# Designing a minibinder for NusB

The target is transcription antitermination protein NusB from Pseudomonadota.

Target sequence: MITPIRGRVRARRCAVQALYQWQLAGHDPRDIIKEFVAERELVNVDMDYFSTLTREIPAHVHELQSDLQDALDRPFQELDPIERGILLIGAYELRYSPEIPWRVVINEAIELTKMFGAEQAHKYVNGVLDKVVGTSRSAEMRALSRG

Starting binder sequence: SDDEEEAAAILAAIPDEEHAFFEILREDDADSNAVRYYVPQFSDEDLLEILAKIWRAASPRRRSKVVRYVAKFFGGGSVSEDELRRRIEEEAAR

Structure prediction before any mutation:
Amino acid sequence: MITPIRGRVRARRCAVQALYQWQLAGHDPRDIIKEFVAERELVNVDMDYFSTLTREIPAHVHELQSDLQDALDRPFQELDPIERGILLIGAYELRYSPEIPWRVVINEAIELTKMFGAEQAHKYVNGVLDKVVGTSRSAEMRALSRG
Amino acid sequence: SDDEEEAAAILAAIPDEEHAFFEILREDDADSNAVRYYVPQFSDEDLLEILAKIWRAASPRRRSKVVRYVAKFFGGGSVSEDELRRRIEEEAAR
């Protein structure tokens, strides 16, 4: 049986690919979603979550880039597009999905990076998102520290 | 190191969709919001299946940690650590 966990993991994987197309081709996210549905077998994918990530991340990219920029070691535009997309997904979840604990966000982003990114890129992604957590989720971090 | 080798063996034994869940269970501060986020997303049957896969590759120390971290969320919190351990062991023996 497929779990909600697996459906969301698969949705994030689809979103990495959709955001790659968006970054390189500039296509409307809604058209990218339609193309994915029409041309791919999206087996056991959380379709609502895939759609949300693929539409909302481009719509908020300036804010997400701003959240990431101080944690990066280079300009946002110089990041590898796969790593940039994964960082945007992580930043989006940290800012807009408070129901997802920050440790879950980071660990899921690491797994995306192991699947799609360059060798060792997951260490960079981990380091960047760990810094972002300190500003985006400070109340959650303080509660765990006190516990 | 033995912990890293054990973790690699466990990761090889479980579906890659659950690797982030396993990494949460490895953390020293696995209180939590993260365990509570993941555990209810399994049926009890599916959770036992994944825990059994972890168990077969895990040291006794890891087995105890997994039970301690999961028991309060398993079955809505109605199942003791000892009972969860027994259920995992039964599943792992199949």
């Amino acid at each position: 049986m497929i779990t909600p966990i697996r459906g969301r993991v698969r949705a994030r994987r689809c979103a990495v690919q959709a955001l790659y197309q968006w970054q390189l081709a500039g296509h409307d996210p809604r058209d990218i979603i339609k193309e994915f549905v029409a041309e791919r077998e999206l087996v056991n994918v959380d379709m609502d979550y895939f759609s949300t990530l693929t539409r909302e991340i481009p719509a908020h990219v300036h804010e997400l880039q701003s959240d990431l920029q101080d944690a990066l070691d280079r300009p946002f535009q110089e990041l590898d597009p796969i790593e940039r997309g994964i960082l945007l997904i992580g930043a989006y979840e940290l800012r807009y999905s408070p129901e997802i604990p920050w440790r879950v966000v980071i660990n899921e982003a690491i797994e995306l990076t192991k699947m799609f990114g360059a060798e060792q890129a997951h260490k960079y992604v981990n380091g960047v998102l760990d810094k972002v957590v300190g500003t985006s989720r400070s109340a959650e971090m303080r509660a765990l520290s006190r516990g | 190191s033995d912990d890293e080798e054990e973790a690699a063996a466990i990761l090889a034994a479980i579906p890659d969709e659950e690797h982030a869940f396993f990494e949460i269970l490895r953390e020293d501060d696995a209180d939590s919001n993260a365990v509570r986020y993941y555990v209810p997303q399994f049926s009890d049957e599916d959770l036992l299946e994944i825990l059994a896969k972890i168990w077969r590759a895990a040291s006794p120390r890891r087995r105890s940690k997994v039970v301690r971290y999961v028991a309060k969320f398993f079955g809505g919190g109605s199942v003791s650590e000892d009972e969860l351990r027994r259920r995992i062991e039964e599943e792992a023996a199949r």

Every structure here is a prediction, and every binding outcome is inferred from those structures rather than measured.

## Round 1: Ala20Tyr

Predicted binding after Ala20Tyr is far worse than that of the running best, here the starting design. Ala20, in the binder's second helix, rests against the target's Asn107 and Glu108. With tyrosine, no reliable binding arrangement emerges. The ring is probably too large for a spot where the two helices come so close.

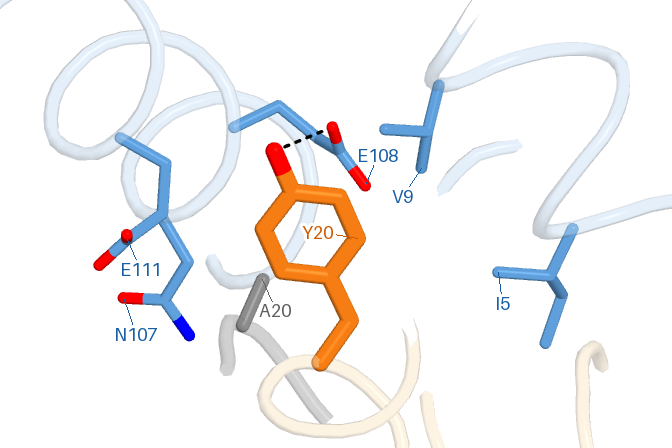
Ala20Tyr near the target's Asn107, Glu108 and Glu111, with the old side chain gray, the new one orange and target residues blue. Only one of the repeated predictions is pictured each time, with dashes for its possible hydrogen bonds; the text counts only contacts that most of the models share.

## Round 2: Glu17Leu and His19Tyr

Introducing Glu17Leu and His19Tyr sharply decreases the binder's predicted affinity. Both sit in helix 2, where Glu17 lies against the target's Arg6 and Val9 and forms salt bridges with Arg10 and Arg13, while His19 contacts the target's Glu111. The variant cannot be placed with confidence. Leucine cannot pair with arginines, a plausible cost, though His19Tyr may also contribute.

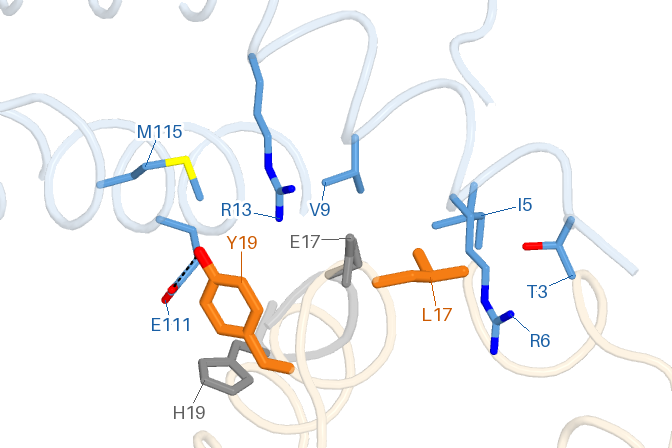
Glu17Leu and His19Tyr with the target's Arg6, Val9, Arg13 and Glu111.

## Round 3: Glu17Tyr, His19Ile and Glu23Asp

The binder is modified through Glu17Tyr, His19Ile and Glu23Asp, and its computed affinity falls steeply. Its position on the target becomes uncertain. Glu23, further along helix 2, only grazes the target's Asn107 beforehand, so the loss of Glu17's charge or of His19 is the likelier cause.

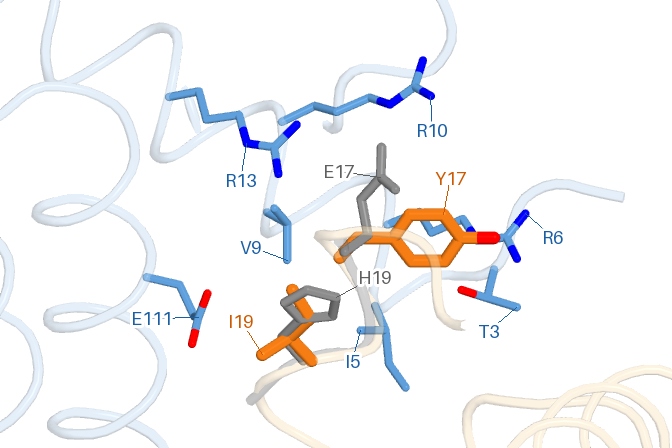
Glu17Tyr and His19Ile, overlaid on the earlier complex, with the target's Arg10, Arg13 and Glu111.

## Round 4: Asp31Tyr

With Asp31Tyr in place, the target is predicted to be engaged better than by the running best. Asp31, in the loop after helix 2, only brushes the target's Leu144. Tyrosine lies against the target's Trp102, Arg103, Glu140 and Leu144 and hydrogen bonds to Glu140. Its broad ring and polar tip appear to suit this mixed surface. Tyr31 is carried forward.

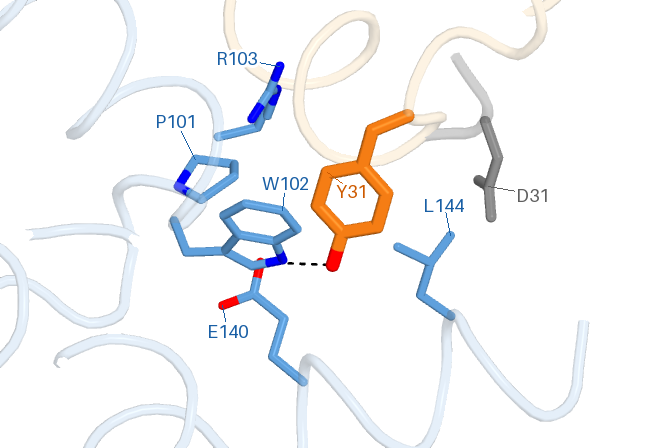
Asp31Tyr with the target's Trp102, Arg103, Glu140 and Leu144.

## Round 5: Glu17Met, Ala20Lys and Ile24Tyr

Modelled binding after Glu17Met, Ala20Lys and Ile24Tyr is much worse than that of the running best, and no dependable complex forms. The changes remove the acid facing the target's arginines, put a long side chain against its Asn107 and Glu108, and enlarge binder residue 24, which lightly touches its Arg103 and Asn107. Any of these could disturb helix 2.

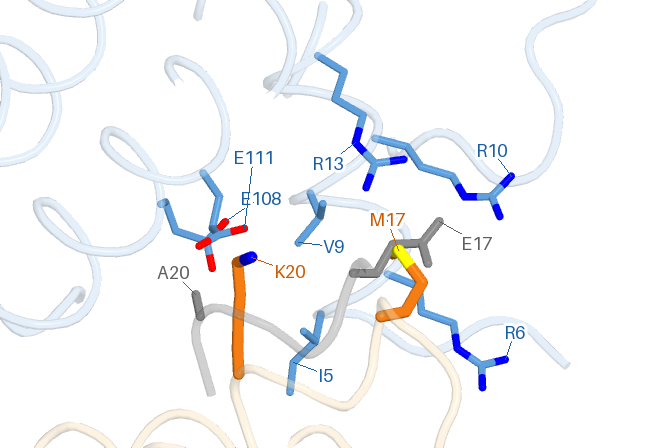
Glu17Met and Ala20Lys with the target's Arg10, Arg13 and Glu108.

## Round 6: Glu18Arg, Ile24Tyr and Tyr31Ile

Introducing Glu18Arg, Ile24Tyr and Tyr31Ile greatly decreases predicted affinity, leaving the binder's placement unresolved. Glu18 in helix 2 skims the target's Thr3 and Arg6, so arginine here could meet repulsion. Tyrosine adds bulk at position 24, and Ile31 lacks the hydroxyl that bonds to the target's Glu140. The effects cannot be separated.

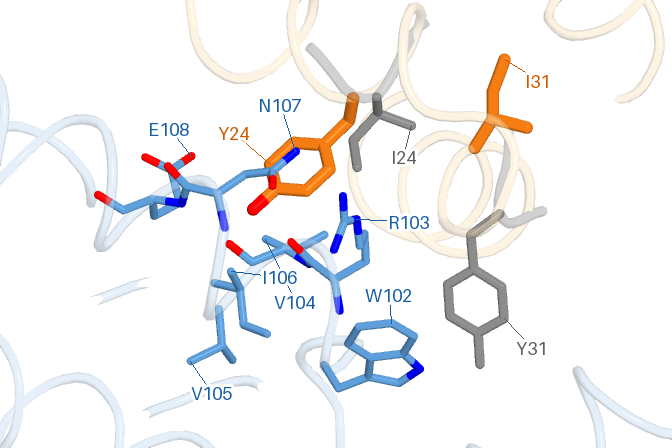
Tyr31Ile and Ile24Tyr, overlaid on the earlier complex, with the target's Trp102, Arg103 and Asn107.

## Round 7: Glu23Arg

The binder is modified through Glu23Arg, and its expected affinity falls. In the running best, Glu23 sits near the like-charged Glu111 of the target. Arginine turns that encounter into a salt bridge but brings its own positive charge close to the target's Lys114. The new repulsion may outweigh the gain, so a charge swap needs checking against all its neighbours.

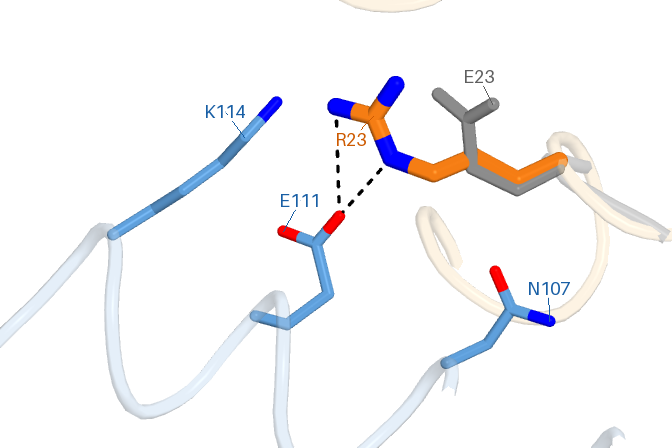
Glu23Arg with the target's Asn107, Glu111 and Lys114.

## Round 8: Ile24Gln

With Ile24Gln in place, the modelled target is engaged far worse than by the running best. Ile24 makes only slight contact with the target's Arg103 and Asn107, yet the glutamine variant has no trustworthy docking position. The contacts do not explain so large a drop. Isoleucine's branched, nonpolar shape may help seat helix 2.

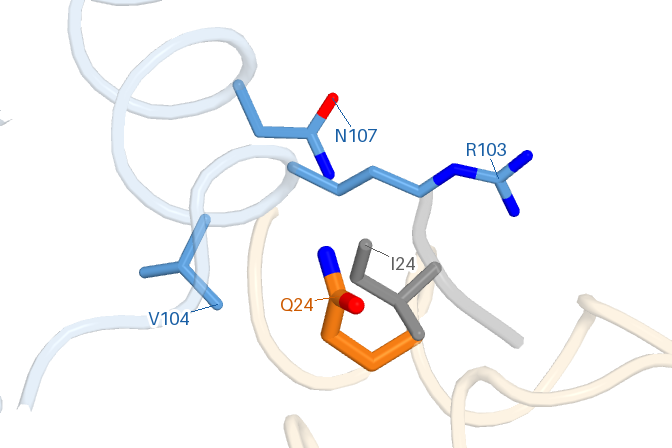
Ile24Gln with the target's Arg103, Val104 and Asn107.

## Round 9: Ala20Gly and Tyr37Arg

Predicted binding after Ala20Gly and Tyr37Arg is far worse than that of the running best. Tyr37, in helix 3, covers the target's nonpolar Ile100, Pro101 and Val104, a patch that seems ill suited to arginine. Glycine removes the methyl group facing the target's Asn107 and Glu108 and tends to loosen helices. No convincing complex remains to tell these effects apart.

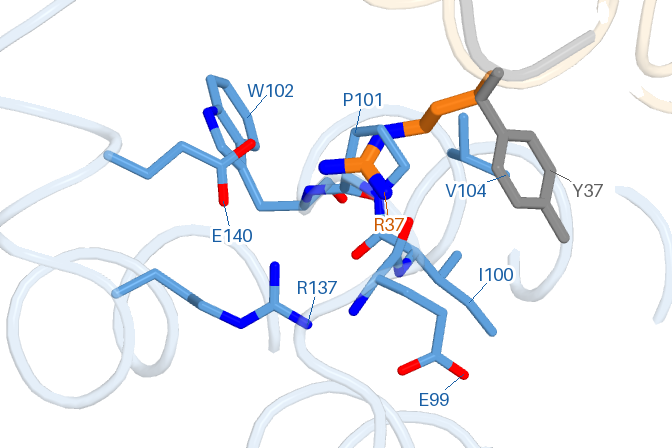
Tyr37Arg, overlaid on the earlier complex, with the target's Ile100, Pro101 and Val104.

## Round 10: Asp16Asn, Glu17Lys and Tyr37Phe

Introducing Asp16Asn, Glu17Lys and Tyr37Phe strongly decreases computed affinity, and the binding arrangement is again uncertain. Asp16 in helix 2 forms a salt bridge with the target's Arg13. Neutralizing it while making its neighbour positive probably sets the helix against the target's arginines. Phe37 keeps the aromatic ring, but its own effect is unknown.

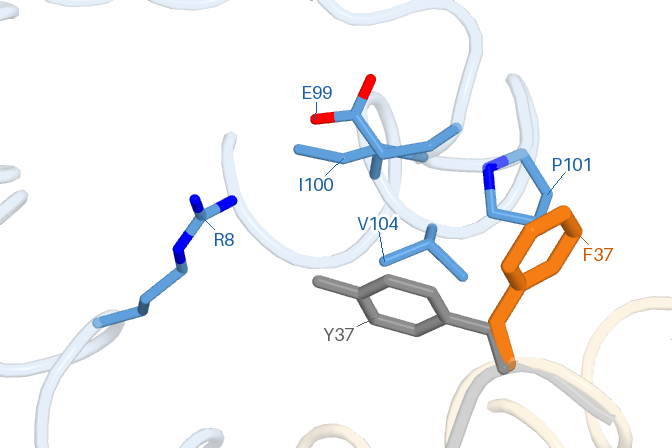
Tyr37Phe, overlaid on the earlier complex, with the target's Ile100, Pro101 and Val104.

## Round 11: Glu17Gln and Glu27Asp

The binder is modified through Glu17Gln and Glu27Asp, and its predicted affinity falls sharply. Gln17 still lies against the target's Arg6 and Val9 but loses the salt bridges to Arg10 and Arg13. Loop residue 27 keeps its bridge to the target's Arg103, while the binder's Tyr31 loses contact with the target's Trp102. This suggests that position 17 needs charge as well as shape, although Asp27 may share the cost.

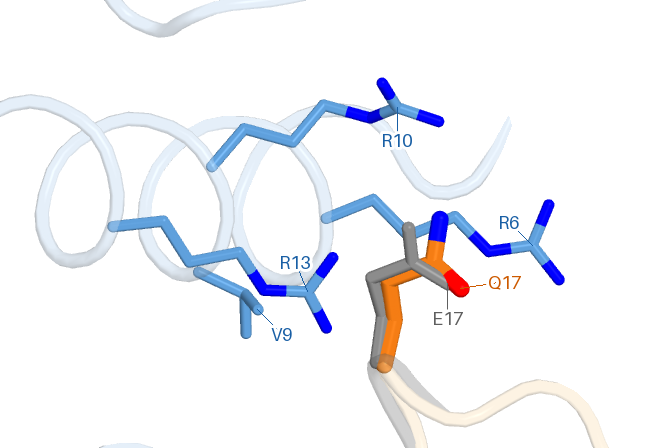
Glu17Gln with the target's Arg6, Val9, Arg10 and Arg13.

## Round 12: Glu17Asp and Glu18Arg

With Glu17Asp and Glu18Arg in place, the target is expected to be engaged much worse than by the running best. The shorter Asp17 still touches the target's Val9 but pairs with Arg6 and Arg10, giving up Arg13. Arg18 brings a positive charge near that same Arg6, and the binder's Tyr31 loses its hydrogen bond to the target's Glu140. Shorter reach and repulsion may both matter.

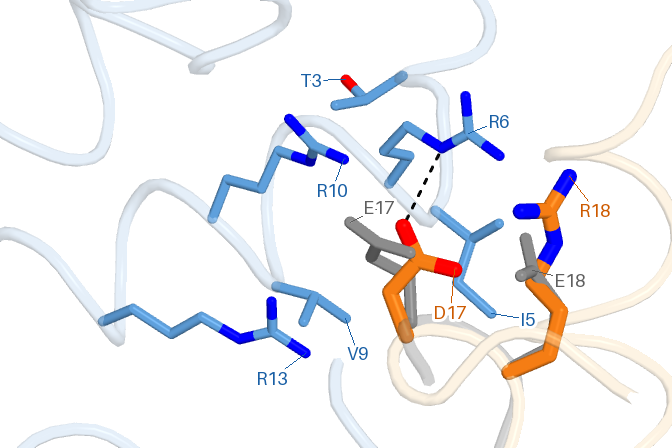
Glu17Asp and Glu18Arg with the target's Arg6, Arg10 and Arg13.

## Round 13: Tyr31Asp, Asp46Leu and Asp82Ala

Computed binding after Tyr31Asp, Asp46Leu and Asp82Ala is better than that of the running best. The restored Asp31 contacts the target's Arg103 but gives up tyrosine's other interactions. In helix 4, Asp46 just reaches the target's Met1 and Thr3, whereas leucine settles against Thr3. Position 82, in helix 6, has no lasting target contact either way.

The new leucine contact may help, but no single change can be credited, and the result does not show that aspartate beats tyrosine at position 31. All three changes are carried forward.

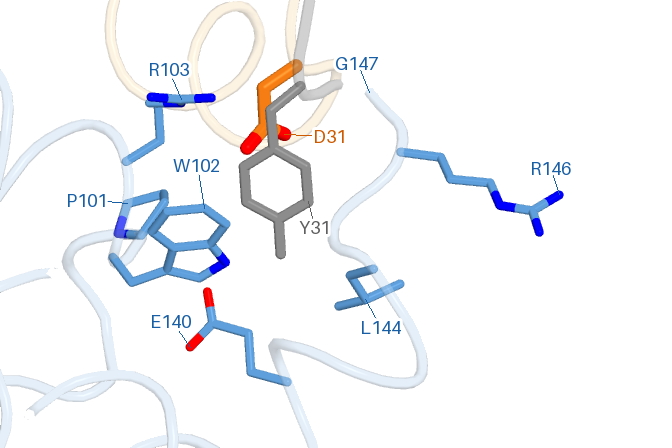
Tyr31Asp with the target's Trp102, Arg103, Glu140 and Leu144.

## Round 14: Asp16Pro and Asn33Asp

Introducing Asp16Pro and Asn33Asp leaves predicted affinity about unchanged. Pro16 loses the salt bridge to the target's Arg13, though the binder's Glu17 now also lies against that arginine. Asp33, in helix 3, keeps asparagine's contact with the target's Pro101 but adds a negative charge near its Glu140. The bridge from position 16 appears dispensable in this setting. Neither change is kept.

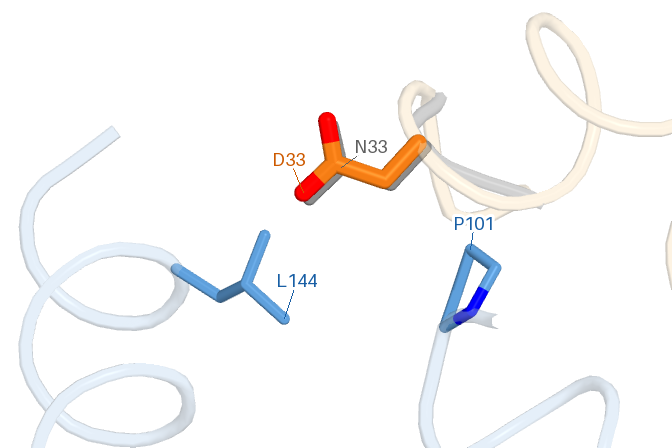
Asn33Asp with the target's Pro101 and Leu144.

## Round 15: Ala20Gly, Ala30Leu and Gln41Glu

The binder is modified through Ala20Gly, Ala30Leu and Gln41Glu, and its modelled affinity falls a long way. Gly20 only skims the target's Asn107, Glu108 and Glu111. Loop residue 30 makes no consistent target contact before or after, and residue 41 in helix 3 stays against the target's Pro4 and Ile5.

Elsewhere, the binder's Phe42 loses the target's Ile5, while its Tyr37 gains that contact and a hydrogen bond to Arg8, and its Asp31 gains a salt bridge to Arg103. These gains do not compensate. Looser packing at position 20 is a plausible cause, but it is not isolated.

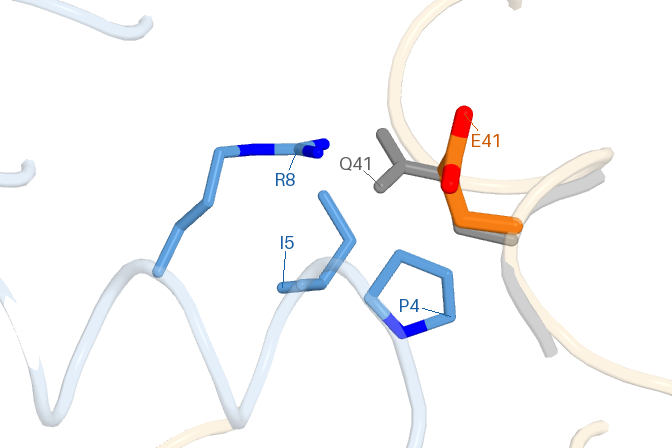
Gln41Glu with the target's Pro4, Ile5 and Arg8.

## Round 16: Ile24Val, Asn33Leu and Tyr38Trp

With Ile24Val, Asn33Leu and Tyr38Trp in place, predicted engagement of the target is far worse than with the running best. The binder docks differently: residue 24 moves from the target's Arg103 to Pro101, and residue 33 from Pro101 to Pro98 and Glu99.

Tyr38, in helix 3, lies on the target's Ile5 and Val104 and hydrogen bonds to Glu108. Trp38 instead meets Pro4, Ile5, Arg8 and Glu99, bonding to the backbone of Glu99. The larger ring may not fit the original site, though any of the changes could drive the shift.

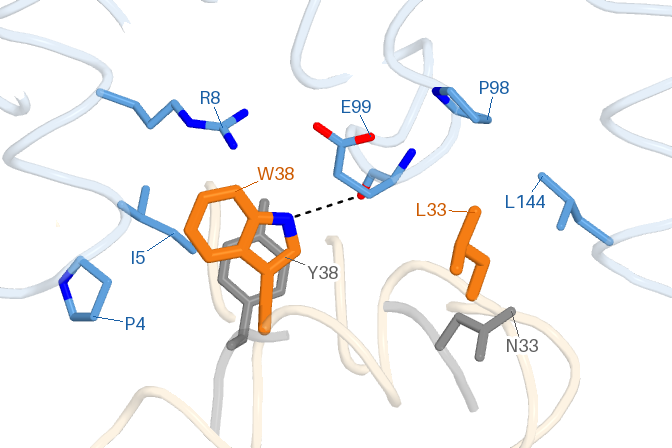
Tyr38Trp and Asn33Leu with the target's Ile5, Arg8, Pro98 and Glu99, the old binder overlaid on the new arrangement.

## Round 17: Asp29Glu and Pro40Gly

Predicted binding after Asp29Glu and Pro40Gly is better than that of the running best. Neither loop position 29 nor position 40 in helix 3 keeps steady contact with the target, before or after. The binder's Leu46 does gain contact with the target's Met1. A small backbone adjustment could be responsible, but the contacts offer no direct explanation. Both changes are carried forward.

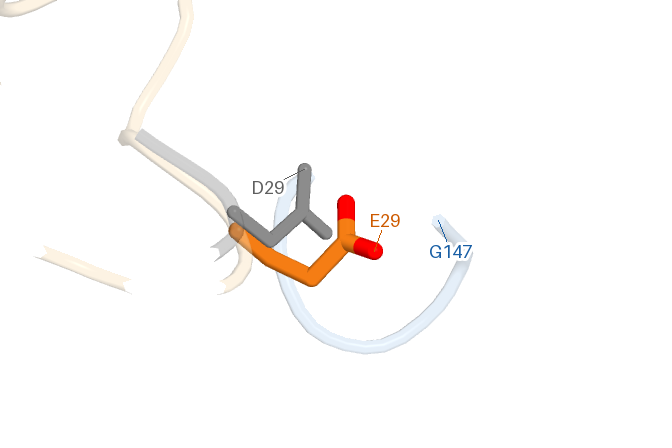
Asp29Glu with the target's Gly147.

## Round 18: His19Lys, Tyr38Trp and Phe42Leu

Introducing His19Lys, Tyr38Trp and Phe42Leu greatly decreases expected affinity. Lys19 hardly reaches the target's Glu111, despite their opposite charges. Trp38 keeps the target's Ile5 but loses Val104 and the hydrogen bond to Glu108. Leu42, in the loop after helix 3, keeps the target's Thr3 but loses Ile5. The binder's Asp16, Ile24 and Leu46 also lose their links to the target's Arg13, Arg103 and Met1, respectively, suggesting that the whole interface loosens.

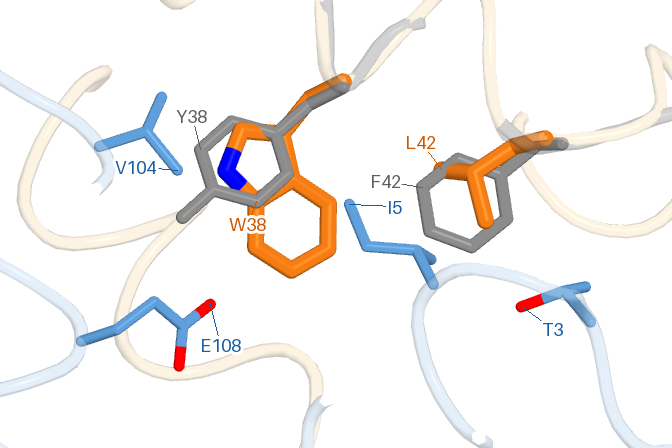
Tyr38Trp and Phe42Leu with the target's Thr3, Ile5, Val104 and Glu108.

## The final design

The best design is the one from round 17, with this sequence: SDDEEEAAAILAAIPDEEHAFFEILREDEADSNAVRYYVGQFSDELLLEILAKIWRAASPRRRSKVVRYVAKFFGGGSVSEAELRRRIEEEAAR

It differs from the start by Asp29Glu, Pro40Gly, Asp46Leu and Asp82Ala, with position 31 back at aspartate. Its interface is modelled with confidence, and it is predicted to bind far better than the starting design.

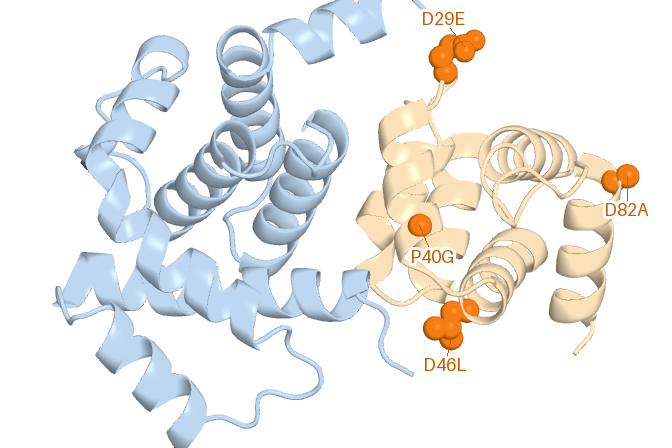
The final complex, with the target pale blue, the binder pale orange and side chains that differ from the start as orange spheres.

## What NusB wants from a binder

Along binder helix 2, the predictions favor glutamate at position 17, with the charge and reach to pair with the target's Arg10 and Arg13. Every replacement fares far worse, though always alongside other changes. They also favor small Ala20 against the target's Asn107 and Glu108, and nonpolar Ile24 against its Arg103, the two positions where a lone change undoes the modelled complex. The binder's His19 contacts the target's Glu111 and its Glu27 pairs with Arg103, while Asp16 seems more negotiable.

Along helix 3 and beyond, the predictions favor keeping the binder's aromatic Tyr37, Tyr38 and Phe42 over the target's Ile5, Ile100, Pro101 and Val104, with Tyr38's hydroxyl bonding to Glu108. The binder's Leu46 extends this surface to the target's Met1 and Thr3. Tyrosine at binder position 31 helps as a single change, although the best design does without it.

The predictions weigh against bulk at binder position 20, glutamine at 24 and arginine at 23. From combined changes only, they also disfavor glycine at 20, tryptophan at 38 and positive charges facing the target's Arg6, Arg10 and Arg13.